# Shaping a nanobody against the ProP activator

A binder for the activator of osmoprotectant transporter ProP, from Enterobacterales, faces a mixed chemical surface. The site combines helices bearing nonpolar side chains with a loop rich in polar and charged groups. Covering the former is generally favorable, but burying the latter costs energy unless new partners replace the water they lose.

Target sequence: MTLDKNQRAMMLRESWPLLFTQEPLKPMKTGIMQDLITDAEKRKIDFPGLEIGKALKRYTRTIPYQLALASDSQRYDIHGQPDGVVTEEQRQMALTWLKNNPNYPQDAEKSDVAKKAR

Starting nanobody (VHH, 121 residues): QVQLQESGGGLVQPGGSLRLSCAASGFTVSLLWMSWVRQAPGKGLEVVSDITHLKGSTYYADSVRGRFTISRDNAKNTLYLQMNSLKPEDTAVYYCAKKNYSLDGIQSYYRGPGTQVTVSS

Folding the sequences together gives this model.
């Protein structure tokens, strides 16, 4: 089965809604990939591990996910329940990722925000 | 669920002061670009003041510079606008606004319902 990025994101949200449909986003527990693969096999969801991996990479490489890591101290399992913590080192890595993202500018004159707001 | 709620507006005489508050939930105020925006009767929206994410650099419209001060209290997740030396031309509905980011990388703005400030004799 070949899925595009939107189909993969939709399957992720539909298959594990308590983890992936919340605002703000929930940081994922360590080892979430294997848990998702195991659960998909158990439930006979046609969502191959390679496609799950692509969905997770896209999900985590977003400003909303990195903001969740930067602000939330909790990690969550596939059922949306607390499982582990975001360490201070991991929070700082998220902040560094955000600071290096051109769509999260620290300078008002370089941001579309400044042009649209002013 | 993201929410913004402004408060602290009211009727005040010229030269008076007011402090507006914007209680925020569903996001961390210090991680987002936050703004105060106003709309005077019959006029468009004007950005009054901004505070940038993280280090919190501040910006002011020329019409309010030196009279208004934007600030935030990260422990209370709240944005403030201290308004001093108020003039009749400051009469407007004041909104707090935040920058939104989507999973698809689209940027937009969300604002609260606003609070009325009326400056008159």
């Amino acid at each position: 089965m070949t899925l595009d990025k939107n189909q993969r994101a939709m399957m992720l949200r539909e298959s594990w809604p308590l983890l992936f449909t919340q605002e703000p986003l929930k940081p994922m527990k360590t080892g979430i990939m294997q848990d998702l693969i195991t659960d998909a096999e158990k439930r006979k969801i046609d969502f191959p591990g390679l496609e799950i991996g692509k969905a997770l990479k896209r999900y985590t490489r977003t400003i909303p996910y990195q903001l969740a890591l930067a602000s939330d101290s909790q990690r969550y399992d596939i059922h949306g329940q607390p499982d582990g913590v975001v360490t201070e080192e991991q929070r700082q890595m998220a902040l560094t990722w955000l600071k290096n993202n051109p769509n999260y500018p620290q300078d008002a004159e370089k941001s579309d925000v400044a042009k649209k707001a002013r | 669920q993201v929410q913004l709620q402004e408060s602290g507006g009211g009727l005040v005489q010229p030269g008076g002061s007011l402090r507006l508050s914007c209680a925020a939930s569903g996001f961390t105020v210090s991680l987002l670009w936050m703004s105060w925006v106003r709309q005077a009767p019959g006029k468009g929206l004007e950005v009054v003041s901004d505070i940038t994410h993280l280090k919190g650099s501040t910006y002011y419209a020329d019409s309010v510079r030196g009279r208004f001060t934007i600030s935030r209290d990260n422990a209370k997740n709240t944005l403030y606008l201290q308004m001093n030396s108020l003039k009749p031309e400051d009469t407007a509905v004041y909104y707090c606004a935040k920058k939104n980011y989507s999973l698809d990388g689209i940027q937009s703005y969300y604002r609260g319902p606003g609070t009325q400030v009326t400056v008159s004799s």

Numbering runs sequentially along each chain and follows no antibody scheme. CDR1, CDR2 and CDR3 are the nanobody's binding loops. All structures and binding effects here are computed, not measured, and may be mistaken. Each variant is made from, and compared with, the best design so far, called the working design.

## 1. p.Leu32Tyr

What happens when p.Leu32Tyr puts an aromatic ring into CDR1?

Result: Computed binding goes up, and this variant becomes the working design. Both side chains rest against target Leu67, which the broader ring may cover better. Binder Thr52 also gains a hydrogen bond to the backbone of target Gln106, so part of the benefit may be indirect.

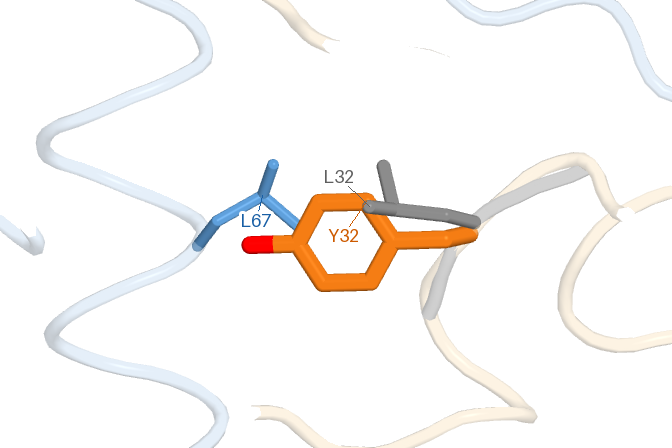
The p.Leu32Tyr mutation beside target Leu67, with the old side chain gray, the new one orange and the target blue. Throughout, dashed lines are the polar contacts of just the one model drawn; the discussion ignores those that don't recur across predictions.

## 2. p.His53Ile

How does CDR2 respond to the nonpolar, branched side chain of p.His53Ile?

Result: The mutation is predicted to be deleterious and is dropped. Binder His53 lies against target Tyr104 and Pro105 and hydrogen-bonds to the Pro105 backbone. The variant cannot be placed reliably on the target, so the cause is uncertain; branching close to the backbone may suit this loop poorly.

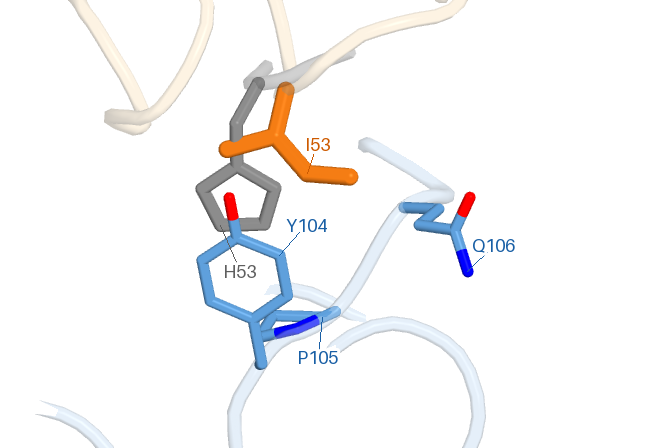
The p.His53Ile mutation with target Tyr104, Pro105 and Gln106.

## 3. p.Leu31Tyr

What does another CDR1 tyrosine, p.Leu31Tyr, do?

Result: It is expected to hurt binding, so Leu31 stays. The leucine contacts target Ala70 and Ser71, whereas tyrosine leaves Ala70 and reaches Leu67 and Leu95. The backbone hydrogen bond to target Tyr104 survives, which suggests that the problem is the fit of the larger side chain.

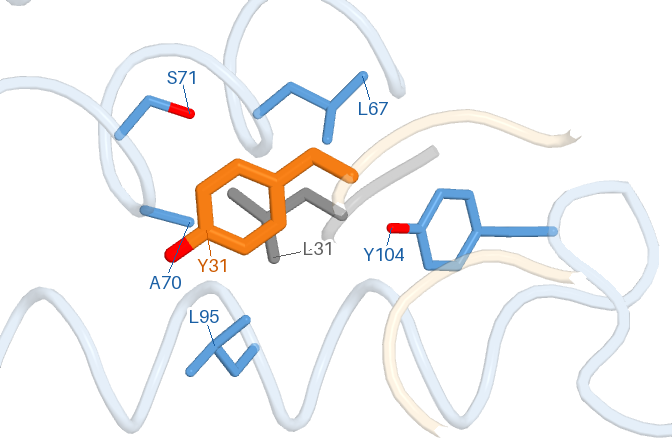
The p.Leu31Tyr mutation among target Leu67, Ala70, Ser71, Leu95 and Tyr104.

## 4. p.Leu31Met and p.Tyr101Trp

What follows from pairing p.Leu31Met in CDR1 with p.Tyr101Trp in CDR3?

Result: Computed binding goes down sharply, and neither is kept. In the working design, Leu31 meets target Ala70 and Ser71, while Tyr101 nestles among target Ile63, Pro64, Leu67 and Tyr104. Tryptophan may be too bulky there, but with two mutations and no dependable model, neither can be singled out.

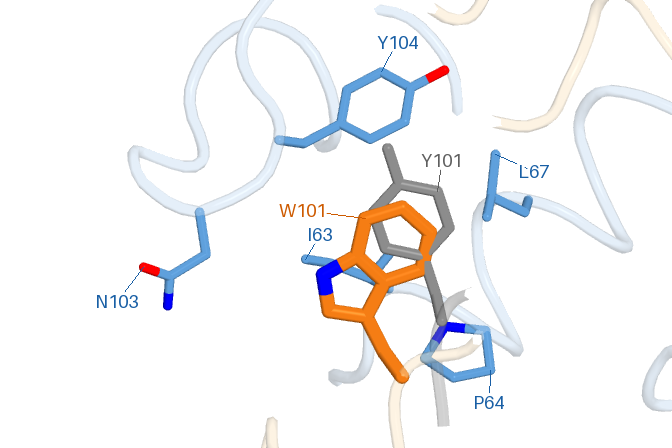
The p.Tyr101Trp mutation with target Ile63, Pro64, Leu67 and Tyr104.

## 5. p.His53Val and p.Leu103Trp

How do p.His53Val in CDR2 and p.Leu103Trp in CDR3 fare together?

Result: The pair is predicted to diminish binding and is set aside. Binder Val53 touches target Tyr104 and Gln106 but lacks histidine's hydrogen bond. Like the leucine it replaces, Trp103 contacts target Tyr59 and Thr62, but it trades Pro64 for Ala9 and Arg13. The nanobody shifts, its Leu54 reaching target Gln106 and its Tyr101 leaving target Tyr104. The new contacts may come at the expense of better ones.

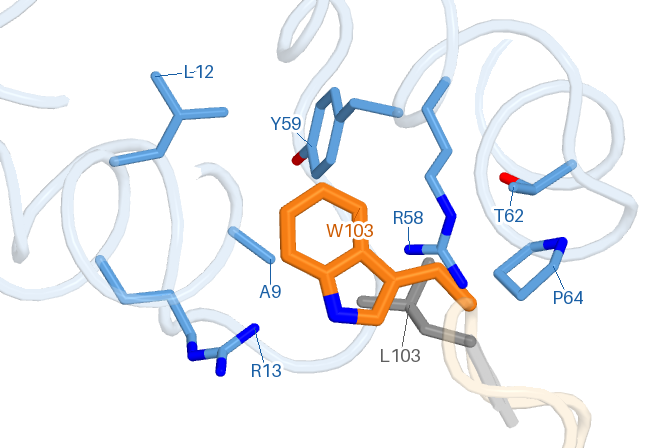
The p.Leu103Trp mutation with target Ala9, Arg13, Tyr59, Thr62 and Pro64.

## 6. p.Ser57His

What is the effect of enlarging a small CDR2 residue through p.Ser57His?

Result: The change is predicted to be strongly deleterious, and serine remains. Binder Ser57 only grazes target Gln106, Asp107 and Ala108. A ring may not fit so near this loop, though the variant yields no trustworthy structure to confirm that.

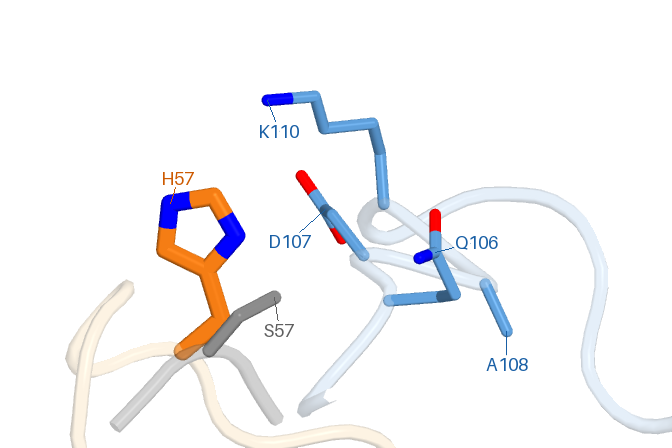
The p.Ser57His mutation near target Gln106, Asp107, Ala108 and Lys110.

## 7. p.Thr58Phe and p.Tyr59His

What do the adjacent CDR2 mutations p.Thr58Phe and p.Tyr59His bring?

Result: They are expected to hurt binding badly and are discarded. Both original residues merely brush target Ala108 and Glu109, and the variant's placement is uncertain. These light contacts do not explain so large a loss.

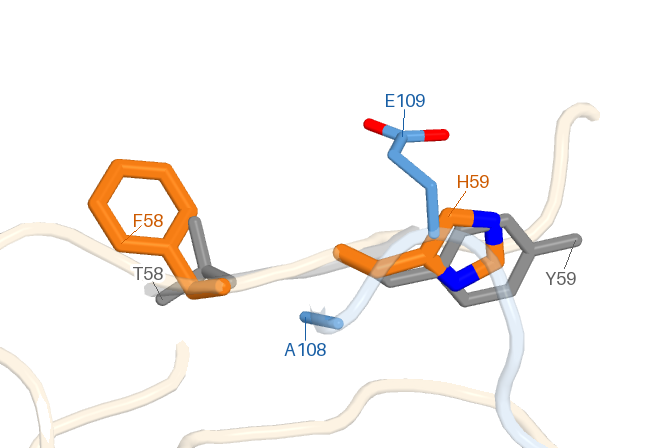
The p.Thr58Phe and p.Tyr59His mutations beside target Ala108 and Glu109.

## 8. p.Thr28Ile and p.Tyr59Val

What if p.Thr28Ile in CDR1 and p.Tyr59Val in CDR2 introduce aliphatic side chains?

Result: The pair is predicted to boost binding, and both enter the working design. Glancing contacts become firmer: Ile28 settles on target Ser71, and Val59 on target Ala108. Binder Leu54 now meets target Gln106, binder Ser57 hydrogen-bonds to that residue's backbone, and binder Lys55 forms a salt bridge with target Asp107. CDR2 appears better seated, although either mutation could be responsible.

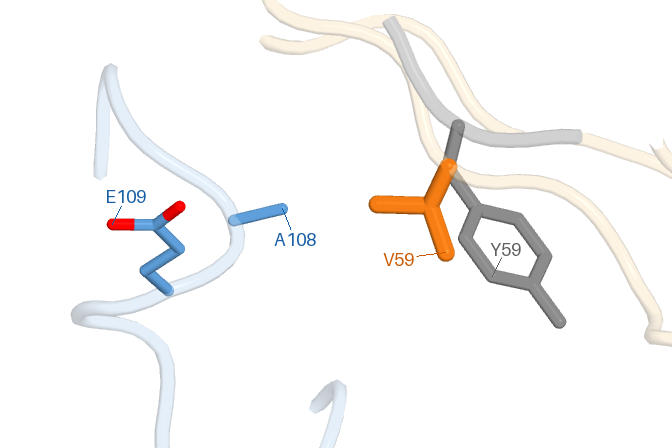
The p.Tyr59Val mutation beside target Ala108 and Glu109.

## 9. p.Leu31Met and p.Lys99Met

How do two flexible methionines, p.Leu31Met in CDR1 and p.Lys99Met in CDR3, perform?

Result: Computed binding goes down steeply, leaving the working design unchanged. Met31 keeps the backbone hydrogen bond to target Tyr104 but moves from Ala70 to Leu67 and Leu95. Binder Lys99 has no stable target partner, whereas Met99 contacts target Val113, as binder Trp33 now does. However, binder Lys55 loses its salt bridge and binder Leu103 leaves target Leu25. These losses may outweigh the added nonpolar contact.

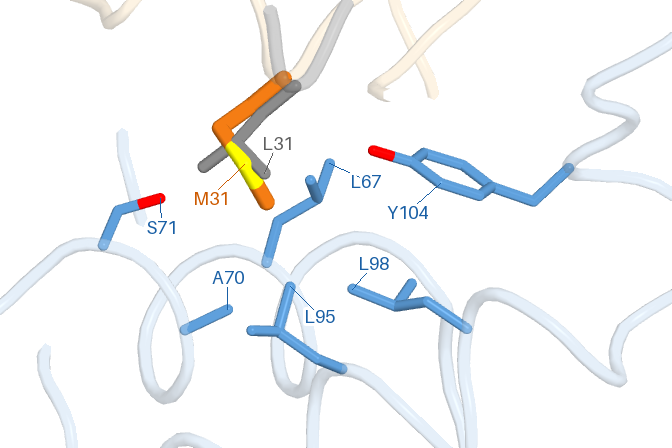
The p.Leu31Met mutation among target Leu67, Ala70, Leu95 and Tyr104.

## 10. p.Leu31Arg

What does a positive charge in CDR1, p.Leu31Arg, do?

Result: It is predicted to diminish binding greatly and is not retained. Binder Leu31 sits against target Ala70, and no reliable complex emerges with arginine. A long, charged side chain is probably costly to bury beside this largely nonpolar helical surface.

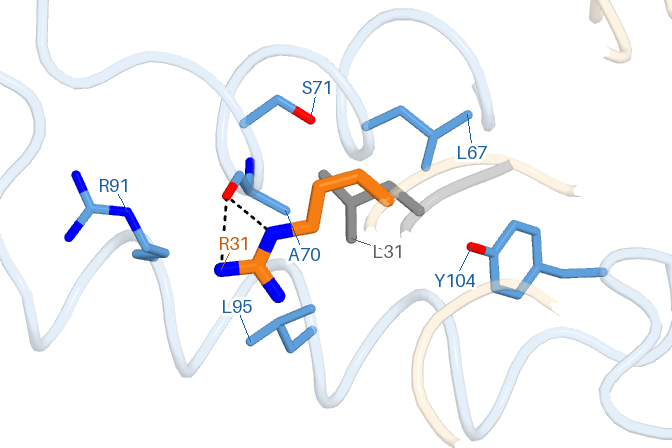
The p.Leu31Arg mutation with target Leu67, Ala70, Arg91, Leu95 and Tyr104.

## 11. p.Tyr101Val

What happens when p.Tyr101Val shrinks a CDR3 side chain?

Result: Computed binding goes far down, so tyrosine stays. Its ring spans target Ile63, Pro64, Leu67 and Tyr104, while valine reaches only Ile63. New contacts from binder Asp50 to target Val113 and binder His53 to target Gln106 do not compensate. The ring seems to matter because it bridges the target's helix and loop.

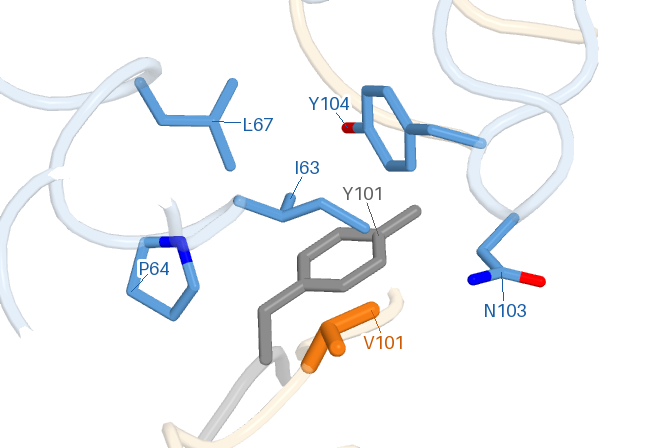
The p.Tyr101Val mutation with target Ile63, Pro64, Leu67 and Tyr104.

## 12. p.Trp33Leu and p.Lys99Glu

How does p.Trp33Leu in CDR1 combine with the CDR3 charge reversal p.Lys99Glu?

Result: The combination is expected to hurt binding and is left behind. Binder Trp33 skims target Pro105 and Ser111, while Leu33 makes no lasting target contact, nor does either residue at binder position 99. The contacts offer little explanation.

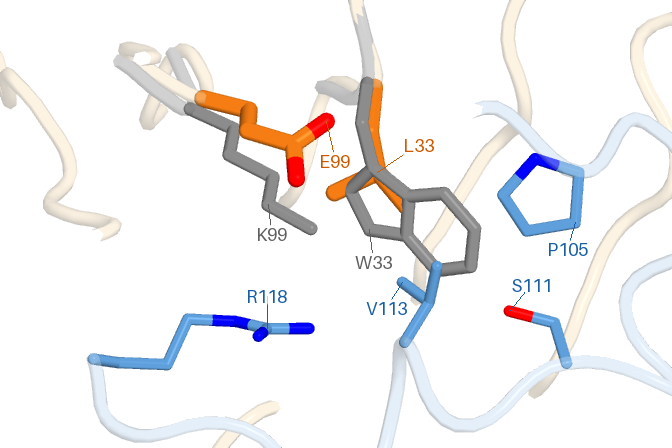
The p.Trp33Leu and p.Lys99Glu mutations with target Pro105, Ser111, Val113 and Arg118.

## 13. p.Lys55Leu and p.Tyr101Trp

What comes of combining p.Lys55Leu in CDR2 with p.Tyr101Trp?

Result: This variant is predicted to be highly deleterious and is rejected. Binder Lys55 lies along target Gln106 and pairs with Asp107, a salt bridge leucine cannot make. Tryptophan may also disturb the fit around target Leu67 and Tyr104. Both Trp101 variants lack a credible bound structure, but neither isolates that mutation.

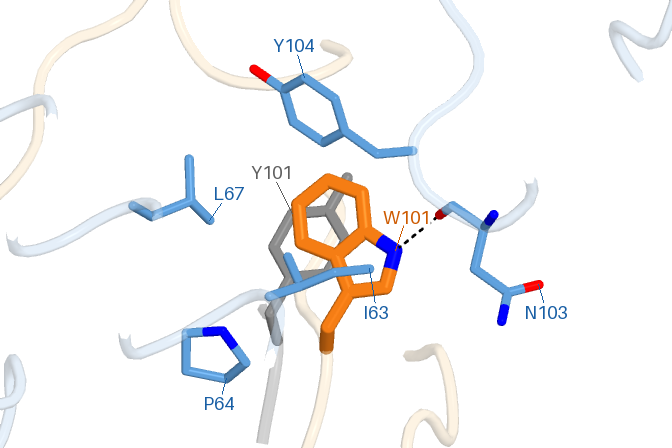
The p.Tyr101Trp mutation amid target Ile63, Pro64, Leu67, Asn103 and Tyr104.

## 14. p.Tyr32Val

How does CDR1 respond when p.Tyr32Val replaces a ring with a short branch?

Result: Computed binding goes down markedly, and Tyr32 is retained. Valine loses target Leu67 and only brushes Tyr104. Binder His53 gains a hydrogen bond to the backbone of target Tyr104, while binder Ser57 loses its own to target Gln106. Valine is probably too short to reach the helix that leucine and tyrosine both touch.

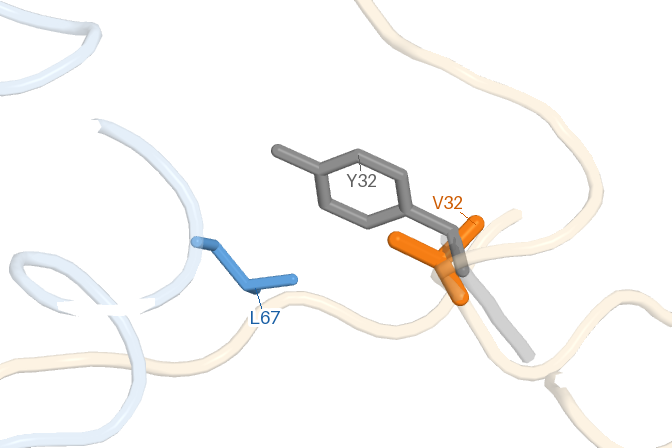
The p.Tyr32Val mutation beside target Leu67.

## 15. p.His53Pro

What does restricting the CDR2 backbone with p.His53Pro do?

Result: It is predicted to be beneficial and joins the working design. Proline stays against target Tyr104 but gives up histidine's contact and hydrogen bond with Pro105, so that bond appears dispensable. Proline's ring may hold CDR2 in a shape that suits the target.

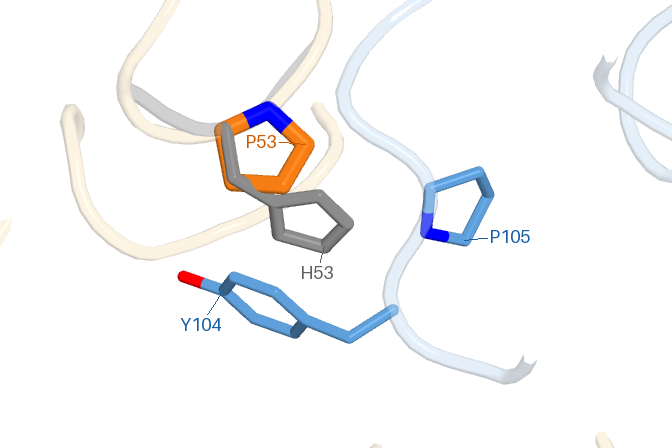
The p.His53Pro mutation with target Tyr104 and Pro105.

## 16. p.Thr52Arg and p.Pro53Val

What follows when p.Thr52Arg and p.Pro53Val alter neighboring CDR2 residues?

Result: They are predicted to diminish binding severely, and neither is adopted. Binder Thr52 contacts target Gln106 and Ala108 and hydrogen-bonds to the Gln106 backbone; arginine only skims the loop. Val53 keeps target Tyr104 and adds Gln106, and binder Tyr101 gains target Pro105. Yet binder Leu54 leaves target Leu95, and binder Lys55 and Ser57 lose interactions with target Gln106. The pair seems to loosen CDR2's fit.

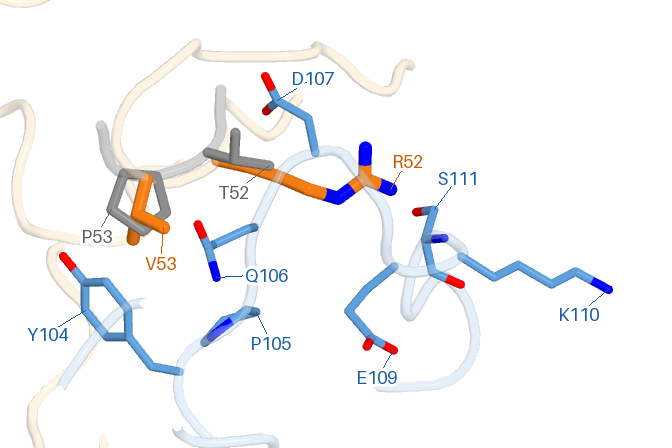
The p.Thr52Arg and p.Pro53Val mutations along target Tyr104, Pro105, Gln106, Asp107 and Glu109.

## 17. p.Trp33Lys and p.Val59Tyr

How does p.Trp33Lys in CDR1 fare with p.Val59Tyr, which restores a starting CDR2 residue?

Result: The pair is expected to help binding, and both are kept. Trp33 rests on target Pro105 and Ser111, whereas Lys33 lightly touches Ser111 and Asp112. Binder position 59 moves from target Ala108 to Ser111. Binder Ser35 and Val37 gain target Val113, and binder Leu45 gains target Ala114. Meanwhile, binder Val47 leaves target Ala117, and binder Leu54 and Ser57 lose interactions with target Gln106. Removing tryptophan's bulk may let the target's terminal segment settle against the framework, though the two mutations' effects cannot be separated.

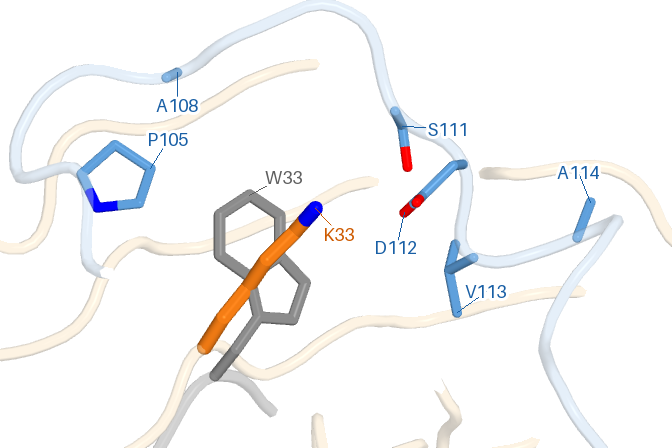
The p.Trp33Lys mutation with target Pro105, Ser111, Asp112 and Val113.

## The final design and what the target favors

The best design overall carries p.Thr28Ile, p.Leu32Tyr, p.Trp33Lys and p.His53Pro. Its predicted binding is far better than that of the start, and its interface is modelled with confidence.

Final sequence: QVQLQESGGGLVQPGGSLRLSCAASGFIVSLYKMSWVRQAPGKGLEVVSDITPLKGSTYYADSVRGRFTISRDNAKNTLYLQMNSLKPEDTAVYYCAKKNYSLDGIQSYYRGPGTQVTVSS

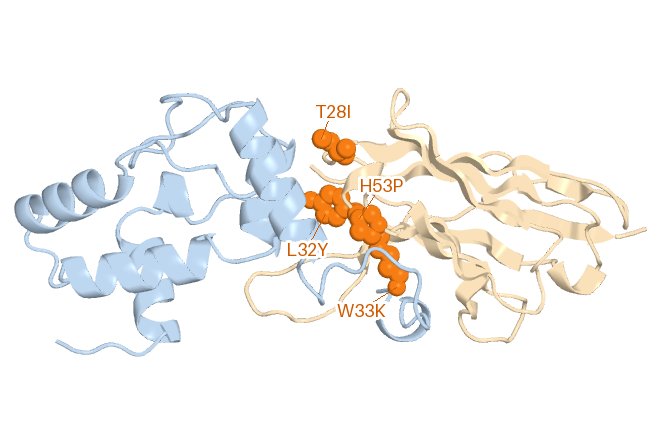
The whole final complex, with the target pale blue, the binder pale orange and side chains that differ from the start as orange spheres.

Against the target's helical face, the predictions favor nonpolar and aromatic side chains of the right size. Binder Tyr32 and Tyr101 cover target Leu67, with Tyr101 also reaching target Tyr104. Binder Leu31 fits against target Ala70, flanked by binder Ile28, while binder Leu103 covers target Thr62 and Pro64.

Along the target's loop, they favor proline at binder position 53, small hydrogen-bonding residues at 52 and 57, and lysine at 55 opposite target Asp107. Near the target's end, binder Val37, Leu45, Val47 and Tyr109 supply nonpolar surface around target Val113 and Ala114, although these positions are not varied. Binder Lys33 and Tyr59 are supported only as a pair.

The predictions argue against valine at binder position 32 or 101, tyrosine or arginine at 31, isoleucine at 53 and histidine at 57. Met31, Arg52, Val53, Trp101 and Trp103 appear only in unfavorable combinations, so the case against each is less certain.